# An antibody Fv against a helical bacterial protein

A glutamate at the end of a helix, just before a short glycine–arginine loop, is the most distinctive residue of this site. It belongs to a cytoplasmic protein from the Terrabacteria group, and the binder is an antibody Fv. All structures and effects described here come from computation, and none has been measured by experiment.

Target: MLEFFKKVVGDKKEYKQQMARVKALPEDYQFVFEKIQRYMWNFAAGDGYDMLKIQYELIDLFEAGVVEGRQVLEITGEDVAAFCDELLLNAKTYTENWREKLNHDIIKKFGKGNDSK

Starting Fv: VH: EVQLQESGPSLVKPSQTLSLTCSVTGDSIFLNLWSWIRKFPGNKLEYMGYIVLENVKSYHPSLKSRISITRDTSKNQYYLQLNSVTTEDTATYYCARSVTEYWGQGTSVTVSS VL: DIVLTQSPATLSVTPGDSVSLSCRASQSVSNFLHWYQQKSHESPRLLIKYTSTLNSGIPSRFSGSGSGTDFTLSINSVETEDFGMYFCQQNYSGNYTFGGGTKLEIK

Folding the sequences together gives this model.
Amino acid sequence: MLEFFKKVVGDKKEYKQQMARVKALPEDYQFVFEKIQRYMWNFAAGDGYDMLKIQYELIDLFEAGVVEGRQVLEITGEDVAAFCDELLLNAKTYTENWREKLNHDIIKKFGKGNDSK
Amino acid sequence: EVQLQESGPSLVKPSQTLSLTCSVTGDSIFLNLWSWIRKFPGNKLEYMGYIVLENVKSYHPSLKSRISITRDTSKNQYYLQLNSVTTEDTATYYCARSVTEYWGQGTSVTVSS
Amino acid sequence: DIVLTQSPATLSVTPGDSVSLSCRASQSVSNFLHWYQQKSHESPRLLIKYTSTLNSGIPSRFSGSGSGTDFTLSINSVETEDFGMYFCQQNYSGNYTFGGGTKLEIK
């Protein structure tokens, strides 16, 4: 429930903060991030919020890579498209956990399955 | 607050596979550098490797033939397997999210007959 | 692999003393040299990152200096909680390595 409302509320402010984090990365990291971002939006058919959350997690990963002194392709692997495909597959599972929490919170409040299963 | 906890056997026989679990709370393991480090008797530390995604991993070259790091995001856990262990693999094993930020408490593993 | 040599192996001091611990790299690591503290039965704790940057929550009596191949961790006025092992670590190349450690013990 709270994750769902956070997803809806504050998107514009958070987006600006997250893009500022990208601009603070080394140029090679910025380049790869922007290419990944463009690649992923080719697949964002309906719910752009899930794609934004994935990109925010990618920023966390890239910052960890910078702190660890690693090159960006060491983090993603040489096949960046394969990295993105695997990331998108994992993101579907991640999003489903949020859906389960929402439905659980609704059932707990109302005591029955108002949402069809 | 991110917390990591190692678990697994404290005693493993030579030539067997050492298997350890890192359980993570306070953050999702979805996308980060999830690492394994070990400390030998005599206080020598060795960085073993990390996992980002199932097919995005890095291993120390000296371990590359024997090590496997895997994960299960549904359990929020990641794993170390070290094959064909010898007494020289006796160490305290740590899981970590980026070696500069969060470390588990460590688990002591003895390789002995 | 880049070898990090720490000296001395053991340093015996009285609380209130100021001390310096040395870390020497077999080749340049630029400023990619970090310092950890590990007390008995605890996990390593990052003190100094990138040679001289104090990690959040670390007391200001800790400081780091050096460059290239020669690095120093300094503790101004050692406190009783400072006794333990100290490790340097480099991440200049993909094969991260640690120094052998310096034990700081009470005299």

Numbering runs sequentially along each chain. Binder residues are marked heavy or light, and unmarked residues are the target's.

The glutamate is E68, and at the outset heavy CDR3 and light CDR3 both hydrogen-bond to it. Beside it, heavy CDR1 and CDR2 cover a helical face that includes L58, L61, F83 and L87, bordered by E57 and E86. Each step is compared with the current lead, initially the starting Fv.

## 1. Heavy V99->I and light N91->V

This variant is predicted to bind about as well as the current lead. In heavy CDR3, heavy I99 keeps its backbone hydrogen bond to E68 and adds packing there. In light CDR3, valine gives up the asparagine's bonds to the V67 and E68 backbone and rests against E68 and G69, while light H34 picks up the V67 backbone. Gains and losses seem to cancel, and the lead stays.

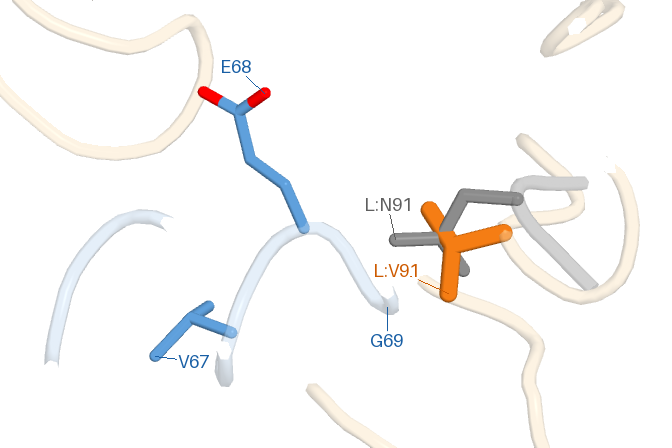
Light N91->V beside V67, E68 and G69, with the old side chain gray, the new one orange and target residues blue. Here and below, any dashes link polar atoms that lie close in one sampled model; the text goes by what most predictions agree on, which may be fewer bonds.

## 2. Heavy L33->A and heavy E54->D

The takeaway here is that predicted binding deteriorates sharply. Heavy L33, in CDR1, sits among L61, A64, E68 and I75, while heavy E54, in CDR2, bonds to E86 through its backbone. The variant cannot be placed reliably on the target. Alanine probably leaves a hollow, though the shorter acid may contribute too.

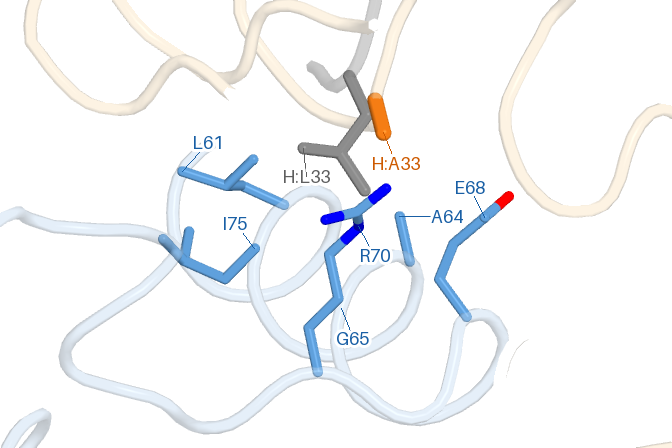
Heavy L33->A laid onto the earlier design's pose, near L61, A64, E68 and I75.

## 3. Heavy L33->I and light N91->V

This pair appears beneficial to predicted binding. Heavy I33 touches the same four residues as the leucine, and light V91 again trades backbone hydrogen bonds for packing on E68 and G69. Nearby, heavy L31 reaches F83, heavy V56 reaches I75, and heavy N55 bonds to the A82 backbone. The branched isoleucine may seat the heavy loops better, but its effect is not isolated. Both changes enter the current lead.

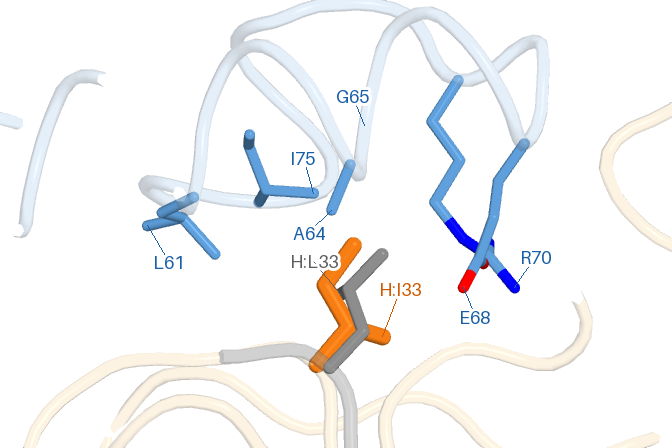
Heavy L33->I among L61, A64, G65, E68, R70 and I75.

## 4. Heavy L31->D and heavy I33->F

These CDR1 changes are expected to lower affinity greatly, and no convincing complex emerges. In the lead, heavy L31 lies against E57, L58, L61, F83 and L87. Aspartate would put a charge on that greasy patch, next to an acid, while phenylalanine may be too large for the space between L61 and I75. Either could be responsible.

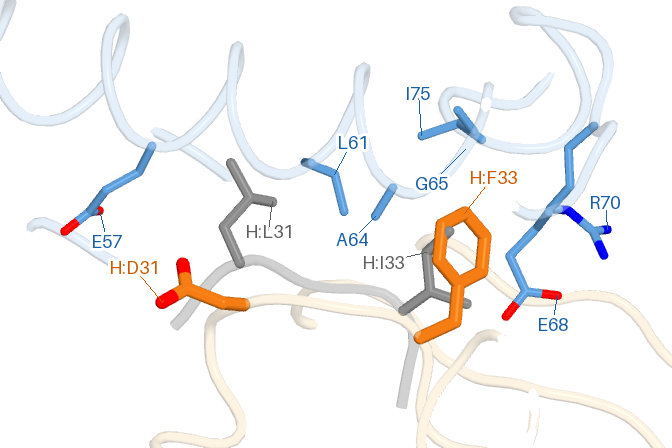
Heavy I33->F and heavy L31->D near E57, L61, A64, E68 and I75.

## 5. Heavy L53->Y and heavy E54->R

With these CDR2 changes in place, the Fv is predicted to bind far worse. Heavy L53 normally nestles against F83, E86 and L87, with the heavy E54 backbone bonded to E86. Arginine looks a natural partner for that acid, yet the variant has no dependable pose, so there are no new contacts to explain the loss.

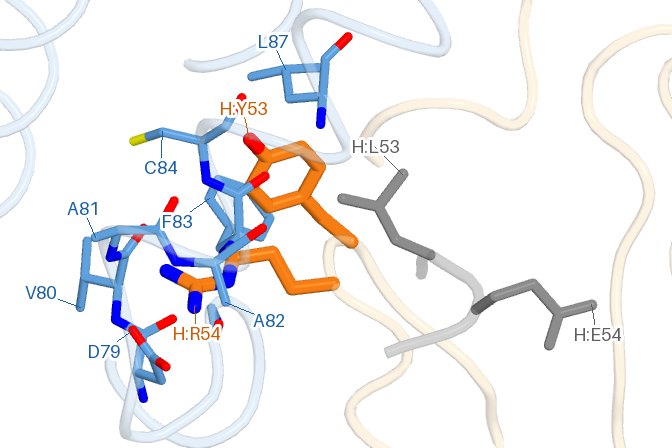
Heavy L53->Y and heavy E54->R laid onto the earlier design's pose, near A82, F83 and L87.

## 6. Heavy F30->H and light G94->Q

The variant behaves as a severely compromised binder in the prediction. Heavy F30, in CDR1, lies on I54, E57, L87 and N90. Histidine hydrogen-bonds to E57 and N90 but leaves I54 and L87, and heavy L53 also slips off L87. Light Q94, in CDR3, adds a bond to E74 where glycine had no lasting contact. The new polar contacts apparently cannot replace hydrophobic packing, although losing glycine's flexibility could also matter.

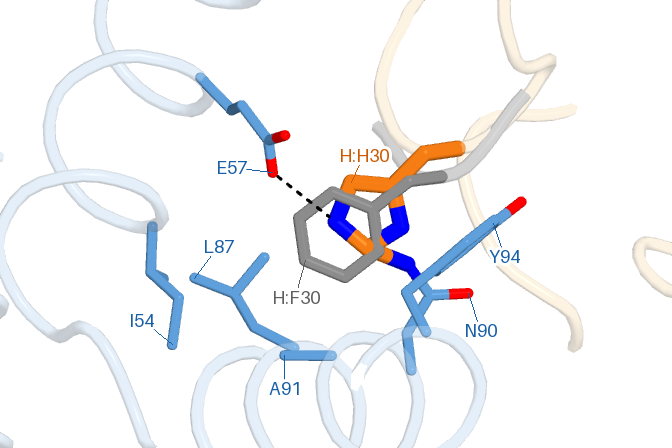
Heavy F30->H near I54, E57, L87, N90, A91 and Y94.

## 7. Heavy L31->F and heavy E54->H

The upshot is a steep fall in predicted binding, with no trustworthy pose. Phenylalanine keeps heavy position 31 hydrophobic, but its rigid ring may not fit where leucine tucks between L58, L61 and L87. The histidine replaces a residue that bonds to E86 through its backbone, and its share of the loss is unknown.

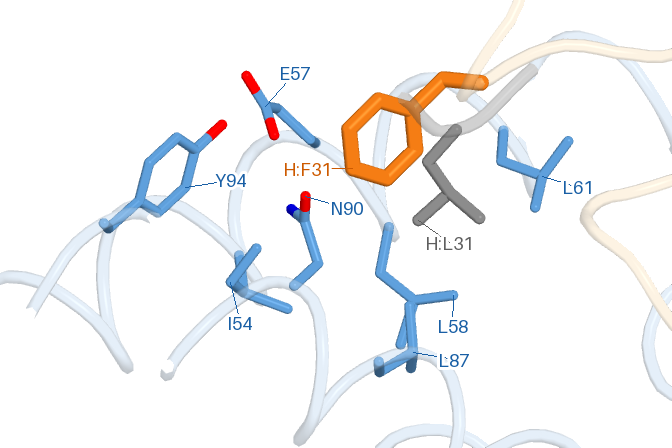
Heavy L31->F near E57, L58, L61 and L87.

## 8. Heavy I29->Y and heavy V99->I

These changes appear favorable for predicted binding. Heavy I29, in CDR1, makes no consistent contact, whereas tyrosine lies against K53 and E57, whose long side chains offer a ring some nonpolar surface. Heavy I99 contacts E68 much as valine does in this lead. Heavy V52 also gains I75, and framework heavy T73 bonds to N90. The added surface suggests that tyrosine matters more, though it is not tested alone. Both changes join the current lead.

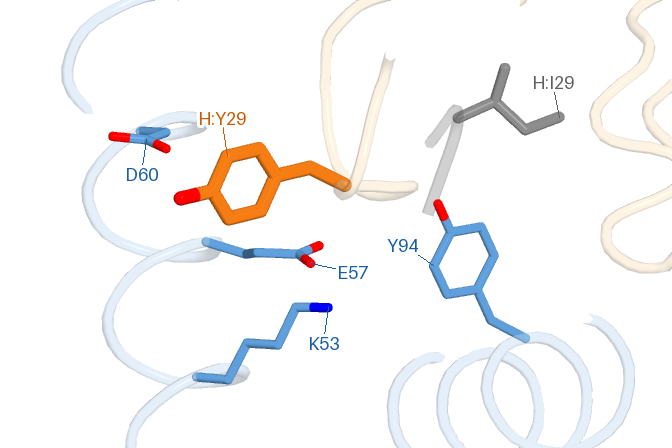
Heavy I29->Y beside K53, E57, D60 and Y94, with the old binder laid onto the new pose.

## 9. Heavy S98->D and light Y96->K

This pair of CDR3 changes is expected to reduce affinity substantially. Heavy S98 hydrogen-bonds to E68, and aspartate replaces that bond with a negative charge close to the glutamate. Light Y96 lies across E68 and R70. Lysine keeps its bond to the E68 backbone but brings a positive charge up to R70. The two repulsions are the likely cause.

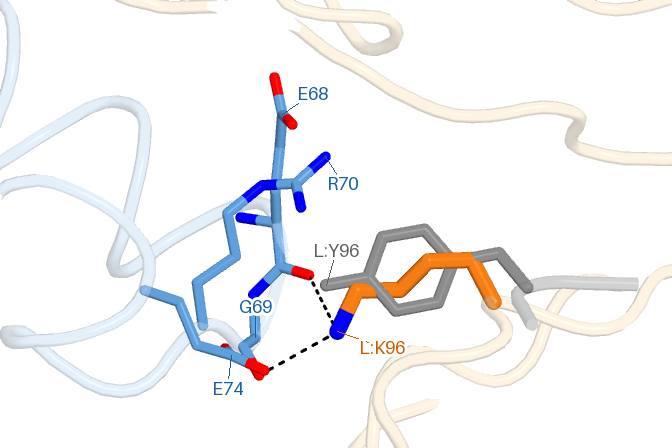
Light Y96->K beside E68, G69, R70 and E74.

## 10. Heavy N32->K and light Y50->I

Carrying these changes, the Fv plausibly binds worse, going by the prediction. Heavy N32, in CDR1, only grazes L61 and A64, and lysine forms a salt bridge with D60. In light CDR2, isoleucine stays on V67 but cannot make the tyrosine's hydrogen bond to the V66 backbone. Heavy Y29 also leaves K53. The salt bridge does not seem to cover these losses.

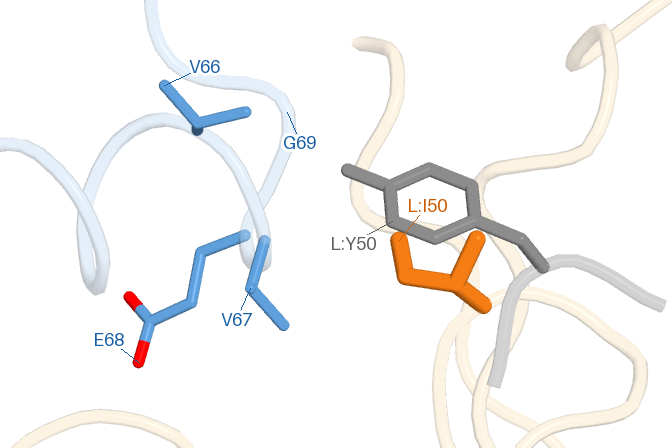
Light Y50->I beside V66, V67, E68 and G69.

## 11. Heavy L31->E and light Y50->W

This variant is modelled as a weaker binder. Glutamate loses the leucine's snug packing and its backbone bond to E57, and merely brushes L61, L87 and N90. Neighboring heavy F30 comes off L87 and N90. Light W50 covers V66 and V67, but without the backbone hydrogen bond. As in step 4, an acid seems ill suited to the leucine patch.

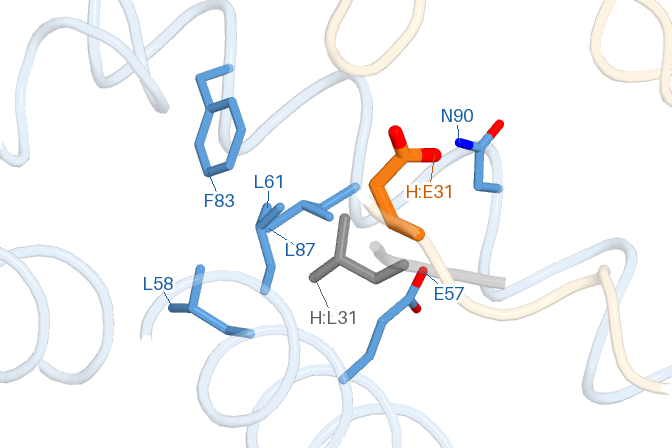
Heavy L31->E near E57, L58, L61, F83, L87 and N90.

## 12. Heavy L31->I and heavy I99->Y

Here the message is that computed binding drops steeply. Heavy I31 keeps most of the leucine's contacts but misses L58. Heavy Y99 lies on A64 and E68 but loses the backbone bond to E68. Heavy F30 leaves L87, N90 and A91, while heavy Y29 moves onto I54 and A91. Either the altered branching or the bulky ring may be displacing CDR1.

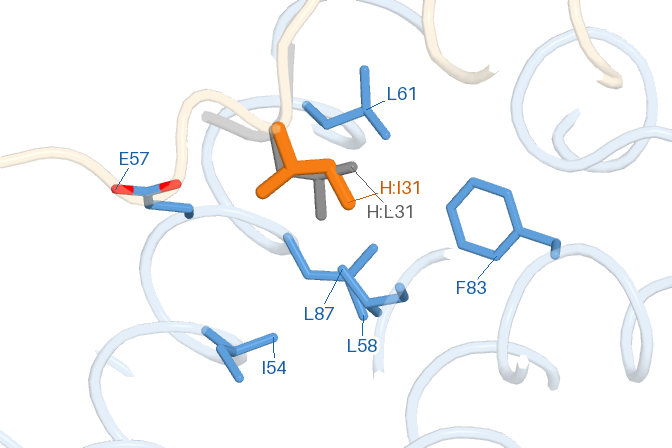
Heavy L31->I near E57, L58, L61, F83 and L87.

## 13. Heavy N55->T and light Y96->E

These changes appear inconsequential for predicted binding. In CDR2, heavy T55 exchanges the asparagine's bond to the A82 backbone for hydrogen bonds with E86. Light E96 loses the tyrosine's packing and backbone bond and sits near the like-charged E68, but forms a salt bridge with R70. The trades seem to balance, and the lead is unchanged.

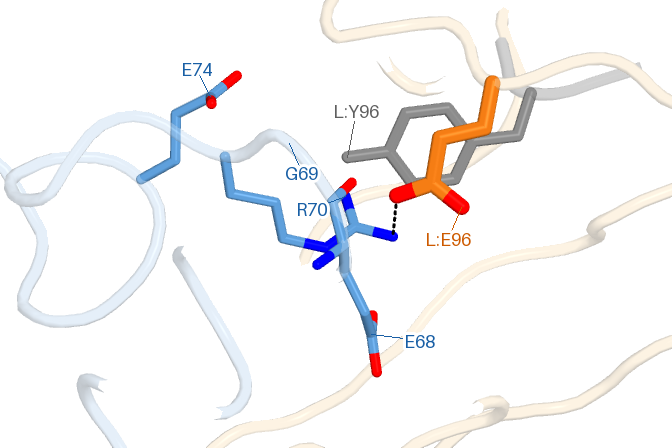
Light Y96->E beside E68, G69, R70 and E74.

## 14. Heavy F30->N and heavy L53->Y

This combination is expected to lower affinity. Heavy F30 spans L87, N90, A91 and Y94 in the current lead, whereas asparagine makes no lasting contact. Heavy Y53 keeps F83 and E86 and hydrogen-bonds to N90, but lets go of L87. Heavy T73 loses N90 and T93 as well. Both changes withdraw packing from L87, which may explain the decline.

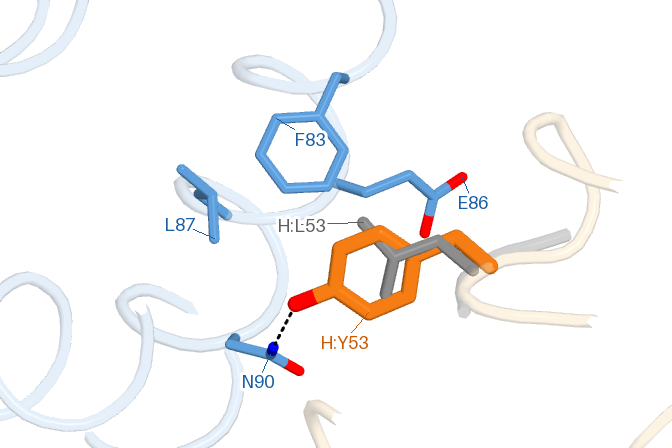
Heavy L53->Y beside F83, E86, L87 and N90.

## 15. Heavy F30->Y and heavy E54->R

With these in place, the modelled Fv binds less well. Heavy Y30 keeps only N90 of the phenylalanine's partners, perhaps because its hydroxyl is hard to accommodate. Heavy E54 scarcely reaches E86 in this lead, and arginine bonds to it through the backbone without forming a salt bridge. Heavy N55 meanwhile loses both A82 and E86.

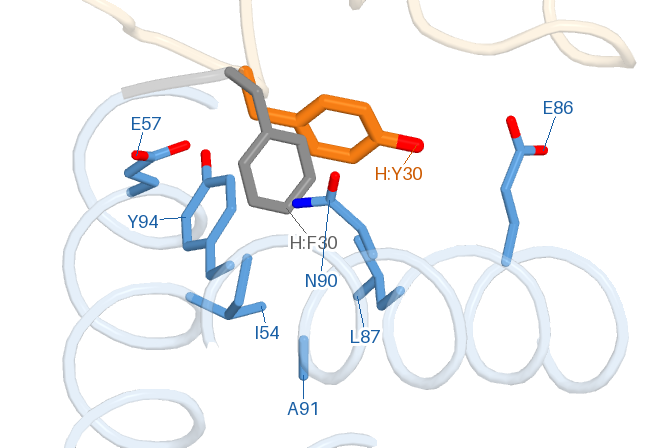
Heavy F30->Y near E57, L87, N90, A91 and Y94.

## 16. Heavy N32->S and heavy I33->T

The variant is predicted to be a badly compromised binder. Heavy S32, like the asparagine, makes only glancing contact. Heavy T33 just skims L61 and E68, where isoleucine packs against both of them and against A64 and I75. Threonine is branched too, but smaller and polar, so an underfilled pocket is the likelier cause, echoing the alanine of step 2.

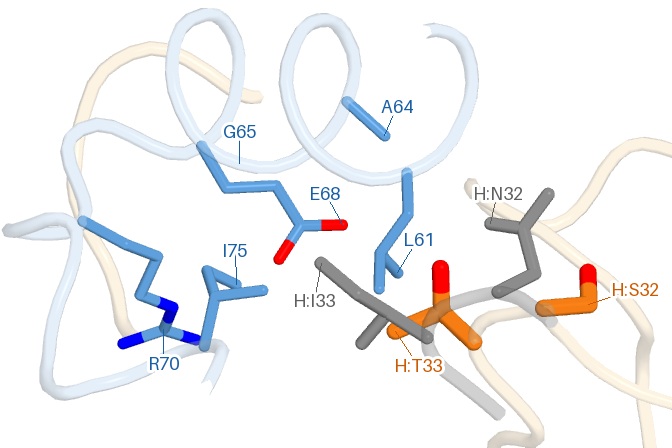
Heavy I33->T and heavy N32->S near L61, A64, E68 and I75.

## The resulting design

The best design is the one from step 8, carrying heavy I29->Y, heavy L33->I, heavy V99->I and light N91->V. It is predicted to bind far better than the starting Fv, with moderate confidence in the modelled interface.

Final Fv: VH: EVQLQESGPSLVKPSQTLSLTCSVTGDSYFLNIWSWIRKFPGNKLEYMGYIVLENVKSYHPSLKSRISITRDTSKNQYYLQLNSVTTEDTATYYCARSITEYWGQGTSVTVSS VL: DIVLTQSPATLSVTPGDSVSLSCRASQSVSNFLHWYQQKSHESPRLLIKYTSTLNSGIPSRFSGSGSGTDFTLSINSVETEDFGMYFCQQVYSGNYTFGGGTKLEIK

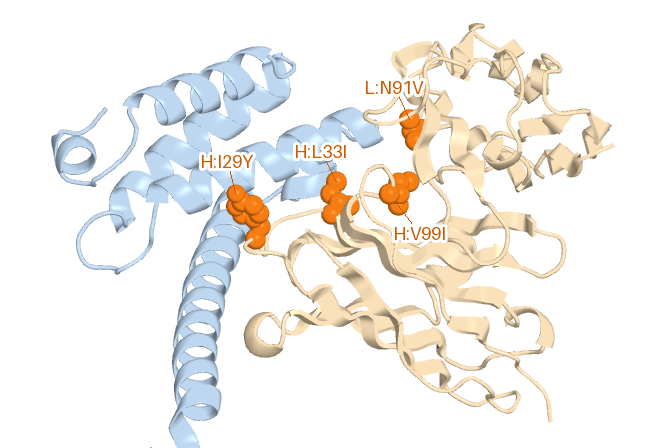
The final complex, with the target pale blue, the binder pale orange and side chains that differ from the start as orange spheres.

## What this target wants

Because the changes come in pairs, single-position preferences are inferences. The predictions favor closely fitted hydrophobic side chains on the helical face: phenylalanine at heavy 30 over L87, A91 and Y94, leucine at heavy 31 against L58 and L61, and isoleucine at heavy 33 between L61 and I75. Leucine at heavy 53 covers F83 and L87, and tyrosine at heavy 29 extends the interface to K53 and E57.

Around E68, they favor a neutral hydrogen-bonding partner at heavy 98 and modest aliphatic residues at heavy 99 and light 91. Tyrosine at light 50 suits the V66 backbone. Light 96 takes tyrosine, or glutamate opposite R70 when accompanied by threonine at heavy 55.

The predictions argue against polar replacements at heavy 30, acids or different shapes at heavy 31, small or aromatic residues at heavy 33, and uncompensated like charges beside E68 and R70. They give little support to giving up packing on the helical face for extra polar contacts.